# Fitting an antibody Fv to a Ralstonia Knr4/Smi1-like protein

This site on a Knr4/Smi1-like domain-containing protein from Ralstonia poses a mixed chemical problem. Acidic side chains lie among aromatic and aliphatic ones, beside glycine-rich loops that offer little but backbone. A binder has to cover the greasy parts without leaving polar groups buried and unpaired.

All structures here are models, and each verdict on binding is calculated, not measured.

Target sequence: MAPGYVVLWPVDKIADYNSDFEIETYAPGFVAFGGNGGGELLVFDLTGAVFMLPMIGMEPQYARRIAESFQDLAKRFQV

Starting Fv: VH: QVQLQESGPGLVKPSETLSLTCTVSGSSLKKKFWHWVRQPPGKGLEGLGVIILHGITFYNSALMSRVTISKDNSKSQVSLKMSSLTAADTAVYYCARNAIRIGIDVWGQGTTVTVSS VL: DIQMTQSPSSLSASLGDRVTISCSASQGIYRNVNWYQQKPDGTVKLLIYYASRLQSGVPSRFSGSGSGTDYTLTISSLQPEDIATYYCQQYFSFPVTFGGGTKLEIK

Here is the predicted structure of the unmutated complex.
């Protein structure tokens, strides 16, 4: 499961945040939609799976899968 | 090339509010995180907080009721305010730039703040 | 806030020695750790990021390793200019926190 803290970004800010973190350049194939309140981002891959991605030293291979989908992640928070 | 210069009063009385300004040259404030870090005499580094993208802030939990960090992109300034000062707040105060992909890559020179009656 | 426990607090070594400094986090931090050098004059610079990546301009005698809660900084052959205090710093959870520091002196 993800760390015990998740911050989701407002929908109208997602494009700006992805640009500011340079996701397209350093982690192509991912879209960031939140963070852990620290040095990791919550991201989707092309299949909709959810990962934690470190900001510092950002590379796709450092992403850690935490859920198969956002829906799957949301169910774990209900438990 | 990138320079961070802290400025503010060197001597402050107990119970007053500390106000420090970090003036940044050679770098935009955007797309970077900005930390304030202090070091009491003879002691280690202590993070006070960070302002990240879009003005979101995170503060040291022991100090969060007394600390405010803000930035002004047009003036290239990052500010620290800390209320209710005591002698324990005597320290060198640093501002620091955090390049997202590397971490704190540029430190200011530091400014000494003494809290004394 | 995540506690970083750094050891030793001070260390004295001879030129050419291999020096190892340890840092332990109060929880797993997934390599979200940097190492900093503070020279006696107070100037601070980044040495290692993301546990093991060497910052530009830092001599190759510096290296970092570790995983989970336990991380190390190593100087393979101590040089006179390495007199400094070294800090580990986690950034897995904001606000960042530092270890207590290791003061390195040369015999």
């Amino acid at each position: 499961m993800a760390p015990g803290y998740v911050v989701l970004w407002p929908v109208d800010k997602i494009a700006d945040y992805n640009s500011d973190f340079e996701i397209e350049t350093y982690a192509p194939g991912f879209v960031a939609f939140g963070g852990n309140g620290g040095g990791e981002l919550l991201v989707f891959d092309l299949t909709g799976a959810v990962f934690m991605l470190p900001m510092i030293g950002m590379e796709p291979q450092y992403a850690r899968r935490i859920a198969e989908s956002f829906q799957d992640l949301a169910k774990r928070f209900q438990v | 090339q990138v320079q961070l210069q802290e400025s503010g009063p060197g001597l402050v009385k107990p119970s007053e509010t500390l106000s420090l300004t970090c003036t940044v040259s050679g770098s935009s404030l955007k797309k970077k995180f900005w930390h304030w870090v202090r070091q009491p005499p003879g002691k280690g580094l202590e993070g006070l907080g960070v302002i990240i993208l879009h003005g979101i802030t995170f503060y040291n939990s022991a100090l969060m009721s007394r600390v405010t960090i803000s930035k002004d992109n047009s003036k290239s300034q990052v500010s620290l305010k800390m209320s209710s000062l005591t002698a324990a707040d005597t320290a060198v105060y640093y501002c620091a730039r955090n390049a997202i992909r590397i971490g704190i890559d540029v430190w200011g020179q530091g400014t000494t703040v003494t809290v004394s009656s | 806030d995540i506690q970083m426990t750094q050891s030793p607090s001070s260390l004295s070594a001879s030129l050419g020695d291999r020096v190892t400094i340890s840092c332990s986090a109060s929880q797993g931090i997934y390599r979200n750790v940097n190492w900093y050098q503070q020279k006696p004059d107070g100037t601070v610079k980044l040495l290692i990021y993301y546990a093991s990546r060497l910052q530009s301009g830092v001599p190759s005698r510096f290296s970092g390793s570790g995983s989970g809660t336990d991380y190390t900084l190593t100087i393979s052959s101590l040089q006179p200019e390495d007199i400094a205090t070294y800090y580990c710093q986690q950034y897995f959870s904001f606000p960042v926190t530092f270890g207590g520091g290791t003061k390195l002196e040369i015999k």

Numbering runs sequentially along each chain. The starting design is the first lead.

## 1. Heavy-chain 33 and 101, light-chain 92

Heavy-chain Phe33 to Trp, heavy-chain Arg101 to Gly and light-chain Phe92 to Leu together lower predicted affinity. Trp33 keeps target Met55 but loses Phe21. Gly101 adds a backbone hydrogen bond to target Met55 but gives up Tyr26, while Leu92 preserves the old contacts. Lost packing against the target's aromatic rings may explain the drop.

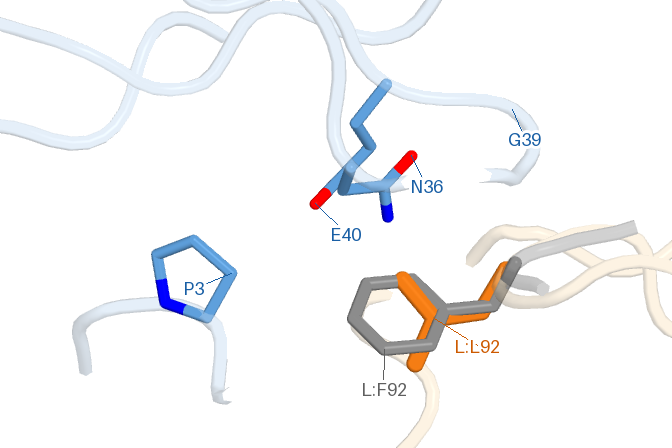
Light-chain Phe92 to Leu near target Asn36, Gly39 and Glu40, with the old side chain gray, the new one orange and target residues blue. These views use one predicted model apiece and draw its polar contacts as dashes; the text counts only contacts that most of the models share.

## 2. Heavy-chain 58, light-chain 34 and 91

With heavy-chain Phe58 to Leu, light-chain Asn34 to Tyr and light-chain Tyr91 to Phe, the candidate ranks far worse. Leu58 only grazes target Gly37. Tyr34 joins Phe91 against target Ile56, while light-chain Tyr49 and Tyr50 lose that residue. The added ring may displace useful packing.

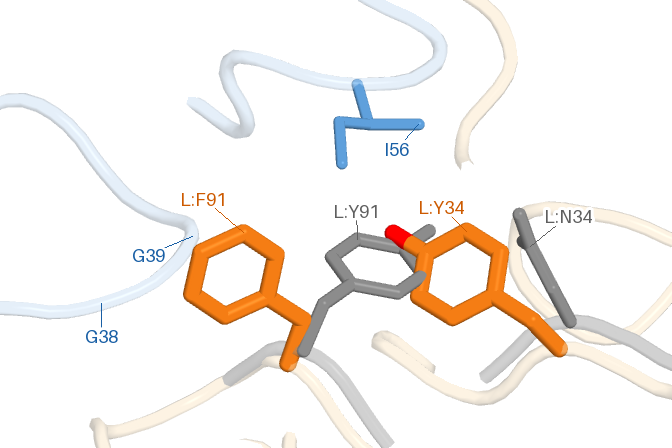
Light-chain Tyr91 to Phe and Asn34 to Tyr, with target Gly38, Gly39 and Ile56.

## 3. Heavy-chain 53

Heavy-chain Leu53 to Pro is expected to give a weaker binder. Leucine lies across target Tyr17, Asp20 and Phe21, whereas the compact proline reaches only Asp20. In this setting, the likely cost is reduced hydrophobic cover of the target helix.

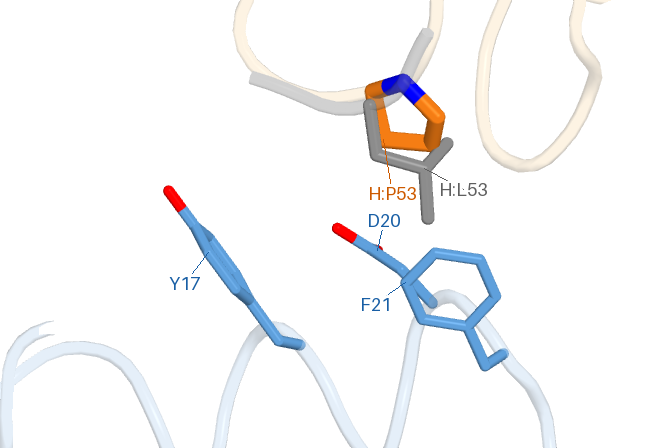
Heavy-chain Leu53 to Pro, with target Tyr17, Asp20 and Phe21.

## 4. Heavy-chain 33, 52 and 53

Heavy-chain Phe33 to Tyr, Ile52 to Val and Leu53 to Pro raise predicted affinity, and all are carried into a new lead. The pose shifts. Tyr33 retains target Phe21 and Met55, adds Ile56 and hydrogen-bonds to the Met55 backbone. Val52 and Pro53 both pack on target Phe21, although light-chain Tyr30 and Asn32 lose contacts with target Arg64 and Glu40, respectively. Since proline alone ranks worse, the gain appears to depend on one or both accompanying edits.

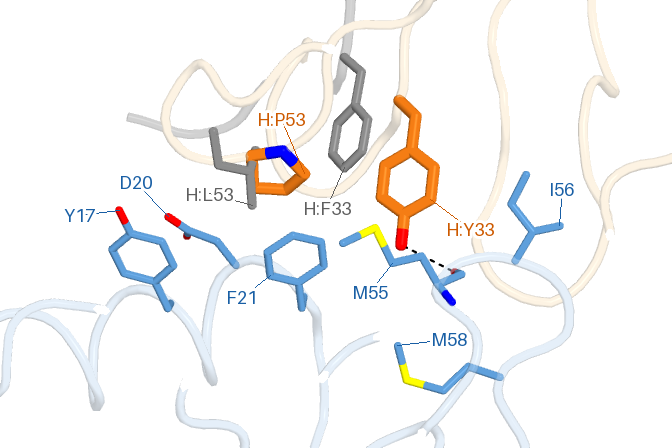
Heavy-chain Phe33 to Tyr and Leu53 to Pro, with target Tyr17, Asp20, Phe21, Met55 and Ile56.

## 5. Light-chain 30

Light-chain Tyr30 to Ser leaves predicted affinity about unchanged, and the current lead stays. Neither residue makes lasting contact with the target in this pose, which may be why the ring is dispensable.

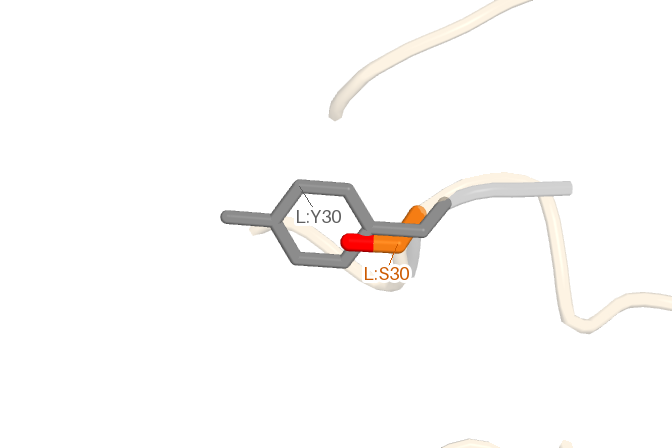
Light-chain Tyr30 to Ser, with no target residue near enough to draw.

## 6. Light-chain 32

Light-chain Asn32 to Thr ranks better and is kept. Asparagine only brushes target Ile56, and threonine has no persistent contact. Elsewhere, light-chain Arg53 gains a hydrogen bond to target Tyr62, and heavy-chain Arg101 loses one to the Met58 backbone. These contacts do not clearly explain the gain.

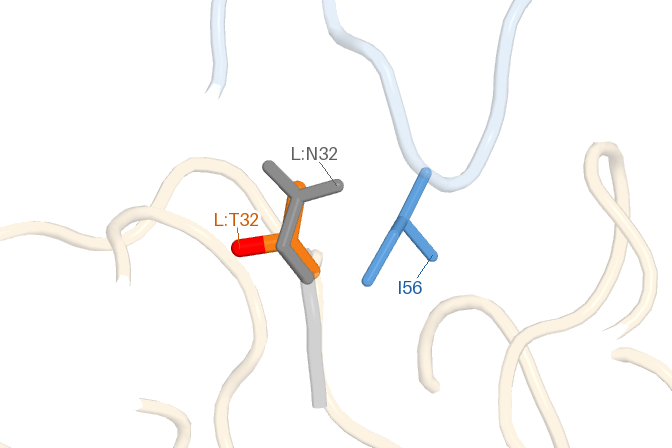
Light-chain Asn32 to Thr, with target Ile56.

## 7. Heavy-chain 56 and 103, light-chain 93

Predicted affinity is much lower after heavy-chain Ile56 to Met, heavy-chain Gly103 to Tyr and light-chain Ser93 to Ala. Met56 reaches target Trp9, Tyr17 and Phe21, Ala93 meets Gly39, and Tyr103 finds no steady partner. The pose moves, separating heavy-chain Tyr33 from target Phe21 and heavy-chain Lys31 from Asp20 and Glu22. The new contacts seem a poor trade for the established fit.

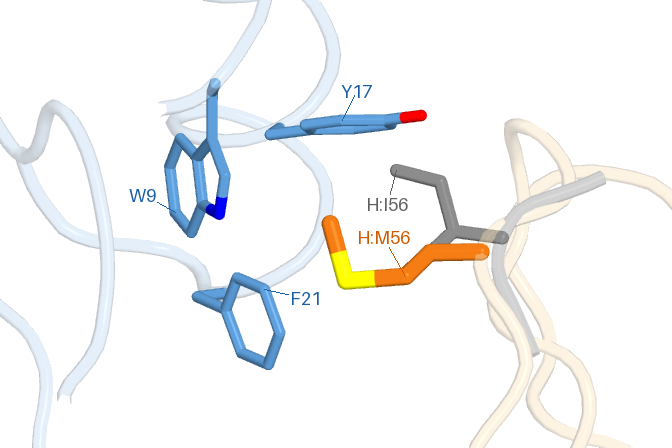
Heavy-chain Ile56 to Met, with target Trp9, Tyr17 and Phe21 and the old binder overlaid on the new pose.

## 8. Heavy-chain 54 and 98, light-chain 92

The candidate carrying heavy-chain His54 to Tyr, heavy-chain Asn98 to Met and light-chain Phe92 to Ile ranks far worse. Tyr54 packs on target Trp9 and Tyr17, abandoning Asp16 and histidine's hydrogen bond to Asp20. Met98 still touches target Ile56, which Ile92 merely skims. Light-chain Arg53 also loses its salt bridge to target Glu59. Leaving these acids without partners is a plausible cost.

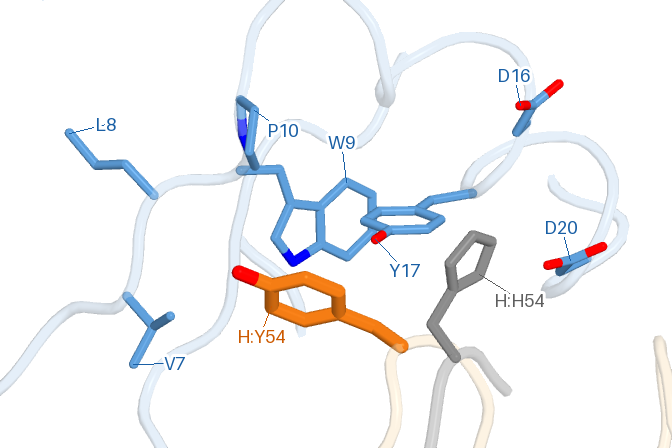
Heavy-chain His54 to Tyr, with target Trp9, Asp16, Tyr17 and Asp20.

## 9. Heavy-chain 33

Heavy-chain Tyr33 to Asp is expected to make a much weaker binder. Tyrosine spans target Phe21, Met55 and Ile56 and bonds to the backbone. Aspartate scarcely reaches Met55, and the pose shifts. A short, charged side chain probably cannot cover this hydrophobic patch and is costly to bury there.

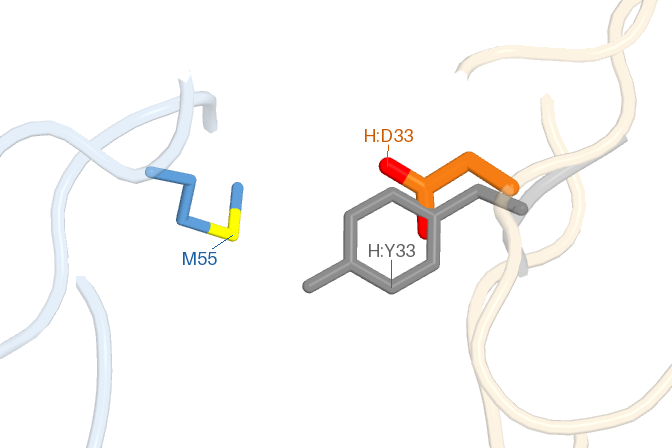
Heavy-chain Tyr33 to Asp, with target Met55 and the old binder overlaid on the new pose.

## 10. Light-chain 30, 92 and 93

Light-chain Tyr30 to Ser, Phe92 to Arg and Ser93 to Thr give higher predicted affinity, and this candidate becomes the current lead. Phe92 has no lasting contact in the shifted pose, whereas Arg92 forms a salt bridge with target Glu40, despite the like charge of nearby Arg64. Ser30 stays clear of the target, and Thr93, like serine, only brushes Gly38. The salt bridge is a plausible contributor, though it is not tested alone.

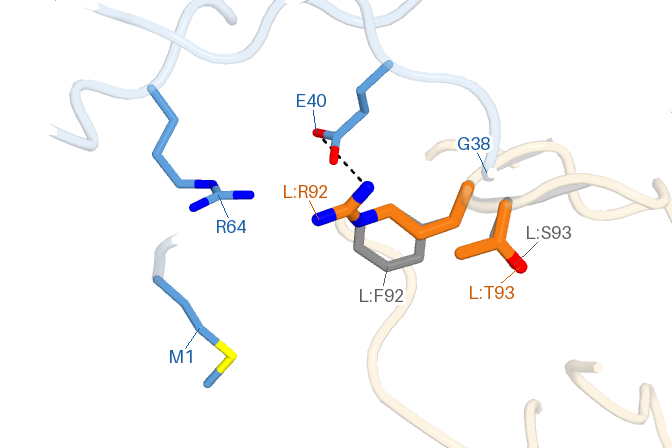
Light-chain Phe92 to Arg and Ser93 to Thr, with target Gly38, Glu40 and Arg64.

## 11. Heavy-chain 33 and 58, light-chain 94

Combining heavy-chain Tyr33 to Ile, heavy-chain Phe58 to Trp and light-chain Phe94 to Leu sharply lowers predicted affinity. Ile33 holds only target Ile56, and Leu94 stops packing on Gly38, Met55 and Ile56. Trp58 adds a hydrogen bond to the target Gly37 backbone, but heavy-chain His54 loses its bond to Asp20. The aliphatic replacements appear to cover too little of the hydrophobic center.

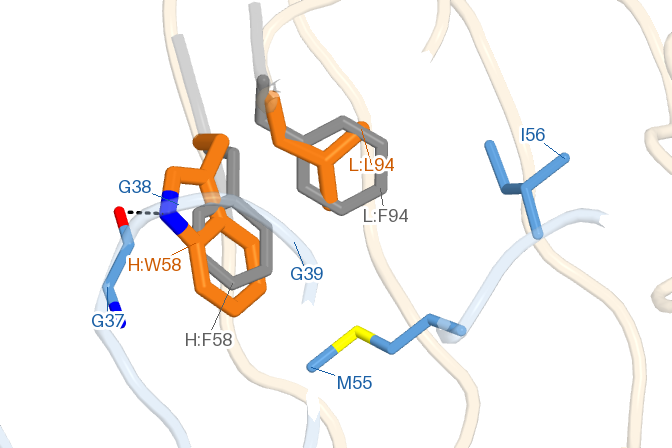
Light-chain Phe94 to Leu and heavy-chain Phe58 to Trp, with target Gly37, Gly38, Gly39, Met55 and Ile56.

## 12. Heavy-chain 33, light-chain 50 and 53

Heavy-chain Tyr33 to Trp, light-chain Tyr50 to Arg and light-chain Arg53 to Tyr yield a candidate that ranks far worse. Trp33 keeps the packing but lacks the hydrogen bond to target Met55. Arg50 bonds to target Tyr62 and the Gly57 backbone, while Tyr53 loses both Glu59 and Tyr62. Moving the arginine preserves net charge but not its salt bridge, which may contribute to the loss.

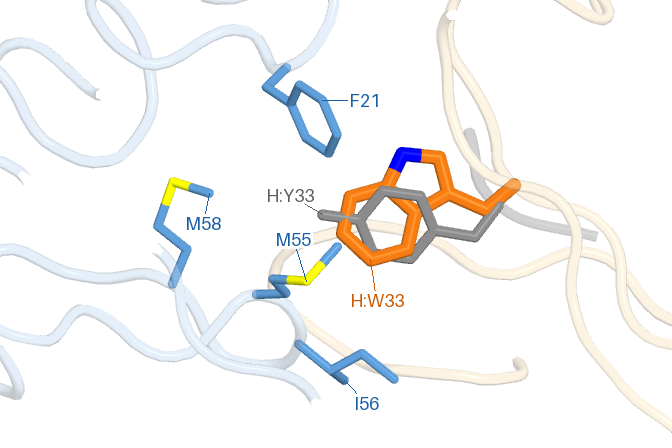
Heavy-chain Tyr33 to Trp, with target Phe21, Met55, Ile56 and Met58.

## 13. Heavy-chain 31 and 53, light-chain 94

A weaker binder is expected from heavy-chain Lys31 to Tyr, heavy-chain Pro53 to Leu and light-chain Phe94 to Leu. Tyr31 and Leu53 keep their predecessors' partners, though Tyr31 brings no positive charge to target Asp20 and Glu22. Leu94 stops packing on target Gly38 and Met55, and heavy-chain Val52 loses Phe21 and Met55. Looser central packing may be responsible.

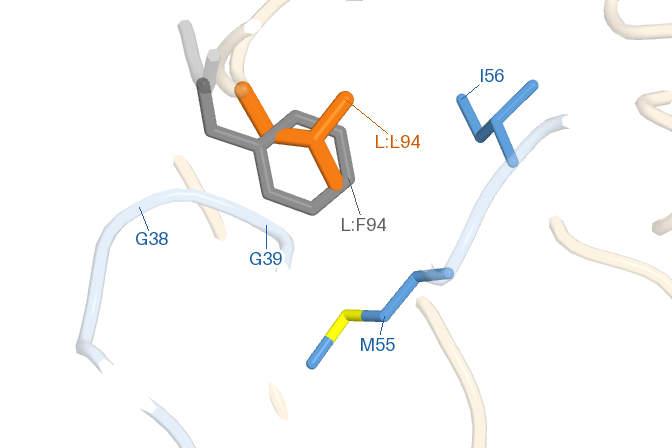
Light-chain Phe94 to Leu, with target Gly38, Gly39, Met55 and Ile56.

## 14. Heavy-chain 33 and 101, light-chain 91

With heavy-chain Tyr33 to Phe, heavy-chain Arg101 to Tyr and light-chain Tyr91 to Phe, predicted affinity is far lower. Phe33 forfeits target Ile56 and the Met55 hydrogen bond. Tyr101 keeps target Tyr26 and gains Met58 and a backbone bond to Gly57, but cannot form arginine's salt bridge with Glu59. Phe91 still packs on target Ile56. The lost polar pairings are likely costs, though the edits cannot be separated.

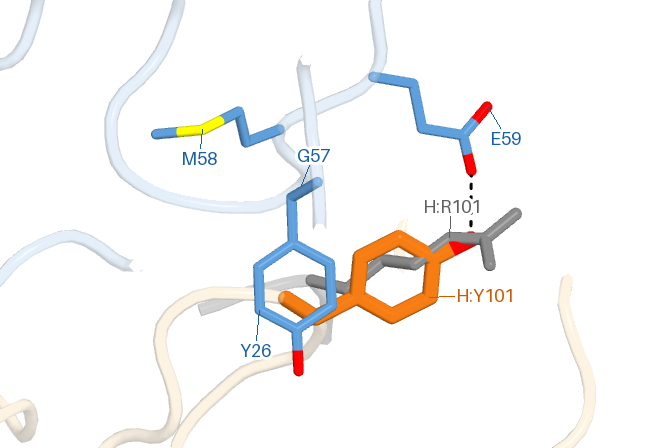
Heavy-chain Arg101 to Tyr, with target Tyr26, Gly57, Met58 and Glu59.

## 15. Light-chain 94

Light-chain Phe94 to Tyr ranks far worse. The ring still packs on target Gly38, Gly39 and Ile56, and the backbone bond to Gly38 survives, but contact with Met55 disappears. The added hydroxyl gains no hydrogen bond to the target, suggesting a snug, nonpolar space that accommodates it poorly.

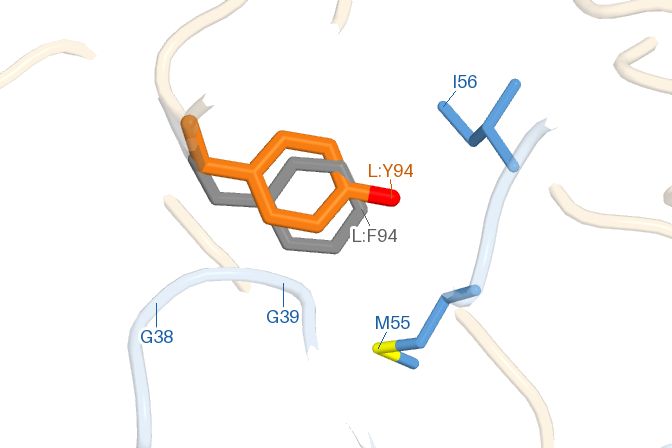
Light-chain Phe94 to Tyr, with target Gly38, Gly39, Met55 and Ile56.

## 16. Light-chain 50, 91 and 92

After light-chain Tyr50 to His, Tyr91 to Leu and Arg92 to Lys, the candidate ranks about level with the current lead, which is retained. His50 keeps target Tyr62 and adds a hydrogen bond to it, Leu91 still packs on Ile56, and Lys92 preserves the Glu40 salt bridge. Each replacement seems to do its predecessor's job.

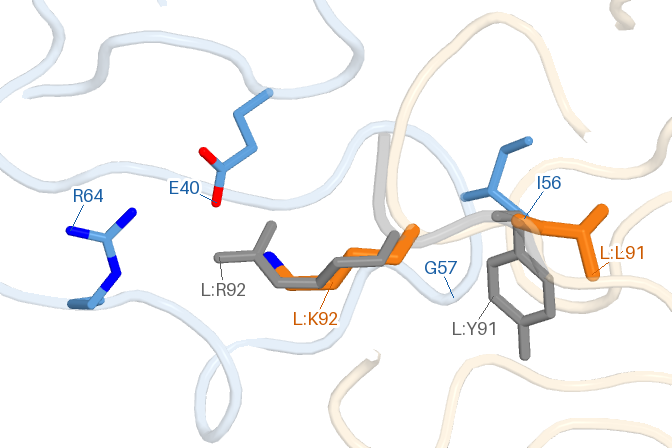
Light-chain Arg92 to Lys and Tyr91 to Leu, with target Glu40, Ile56 and Arg64.

## 17. Heavy-chain 98

Heavy-chain Asn98 to Leu greatly lowers predicted affinity. Both residues pack on target Ile56, so that contact does not explain the result. Elsewhere, heavy-chain Val52 loses target Met55, and heavy-chain Phe58 slides from Gly37 to Gly38 and Gly39. Asparagine may help shape the binding surface, an inference consistent with the poor ranking of the Met98 candidate.

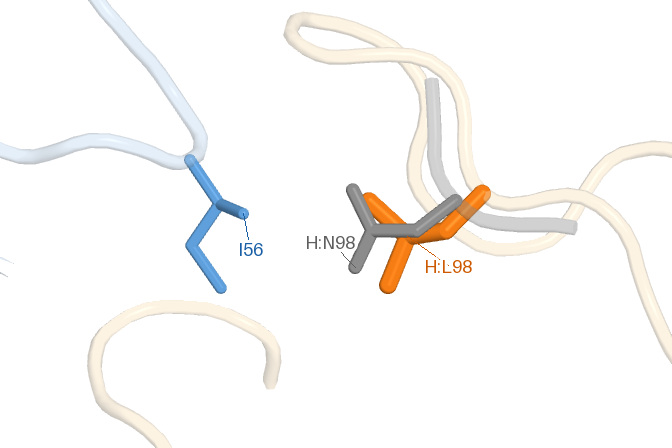
Heavy-chain Asn98 to Leu, with target Ile56.

## The resulting design

Candidate 10 is the best overall, ranking far better than the start with a confidently predicted interface. It carries heavy-chain Tyr33, Val52 and Pro53, and light-chain Ser30, Thr32, Arg92 and Thr93.

Final Fv: VH: QVQLQESGPGLVKPSETLSLTCTVSGSSLKKKYWHWVRQPPGKGLEGLGVIVPHGITFYNSALMSRVTISKDNSKSQVSLKMSSLTAADTAVYYCARNAIRIGIDVWGQGTTVTVSS VL: DIQMTQSPSSLSASLGDRVTISCSASQGISRTVNWYQQKPDGTVKLLIYYASRLQSGVPSRFSGSGSGTDYTLTISSLQPEDIATYYCQQYRTFPVTFGGGTKLEIK

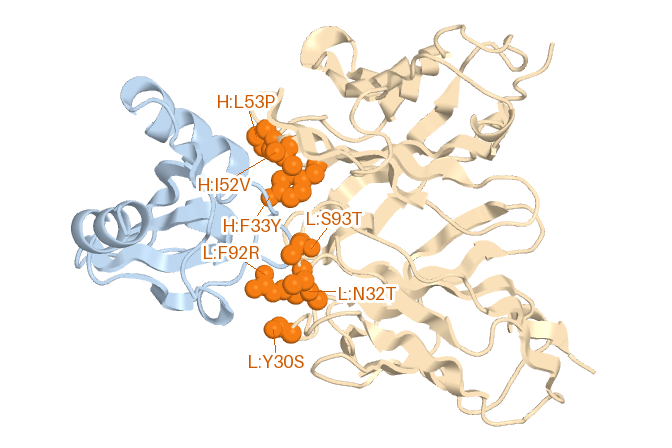
The final complex, with the target pale blue, the binder pale orange and side chains that differ from the start as orange spheres.

## What this target wants

The predictions favor close cover of target Phe21, Met55 and Ile56. Heavy-chain 33 suits tyrosine, which combines packing with a backbone hydrogen bond, while light-chain 94 suits phenylalanine, lying against Met55, Ile56 and the glycine loop. Heavy-chain Val52, Pro53, Phe58 and Ile100 complete the packing, with proline favored only in combination.

Around this center, the models favor partners for the target's acids: heavy-chain His54 for Asp20, heavy-chain Arg101 and light-chain Arg53 for Glu59, and arginine or lysine at light-chain 92 for Glu40. These preferences come from combined edits and are less certain. Threonine is favored at light-chain 32, and light-chain 30 needs no ring.

The clearest things to avoid, each predicted to be very costly alone, are aspartate at heavy-chain 33, tyrosine at light-chain 94 and leucine in place of heavy-chain Asn98. Added bulk or hydrophobicity is a poor bet wherever it displaces an existing fit or polar pairing.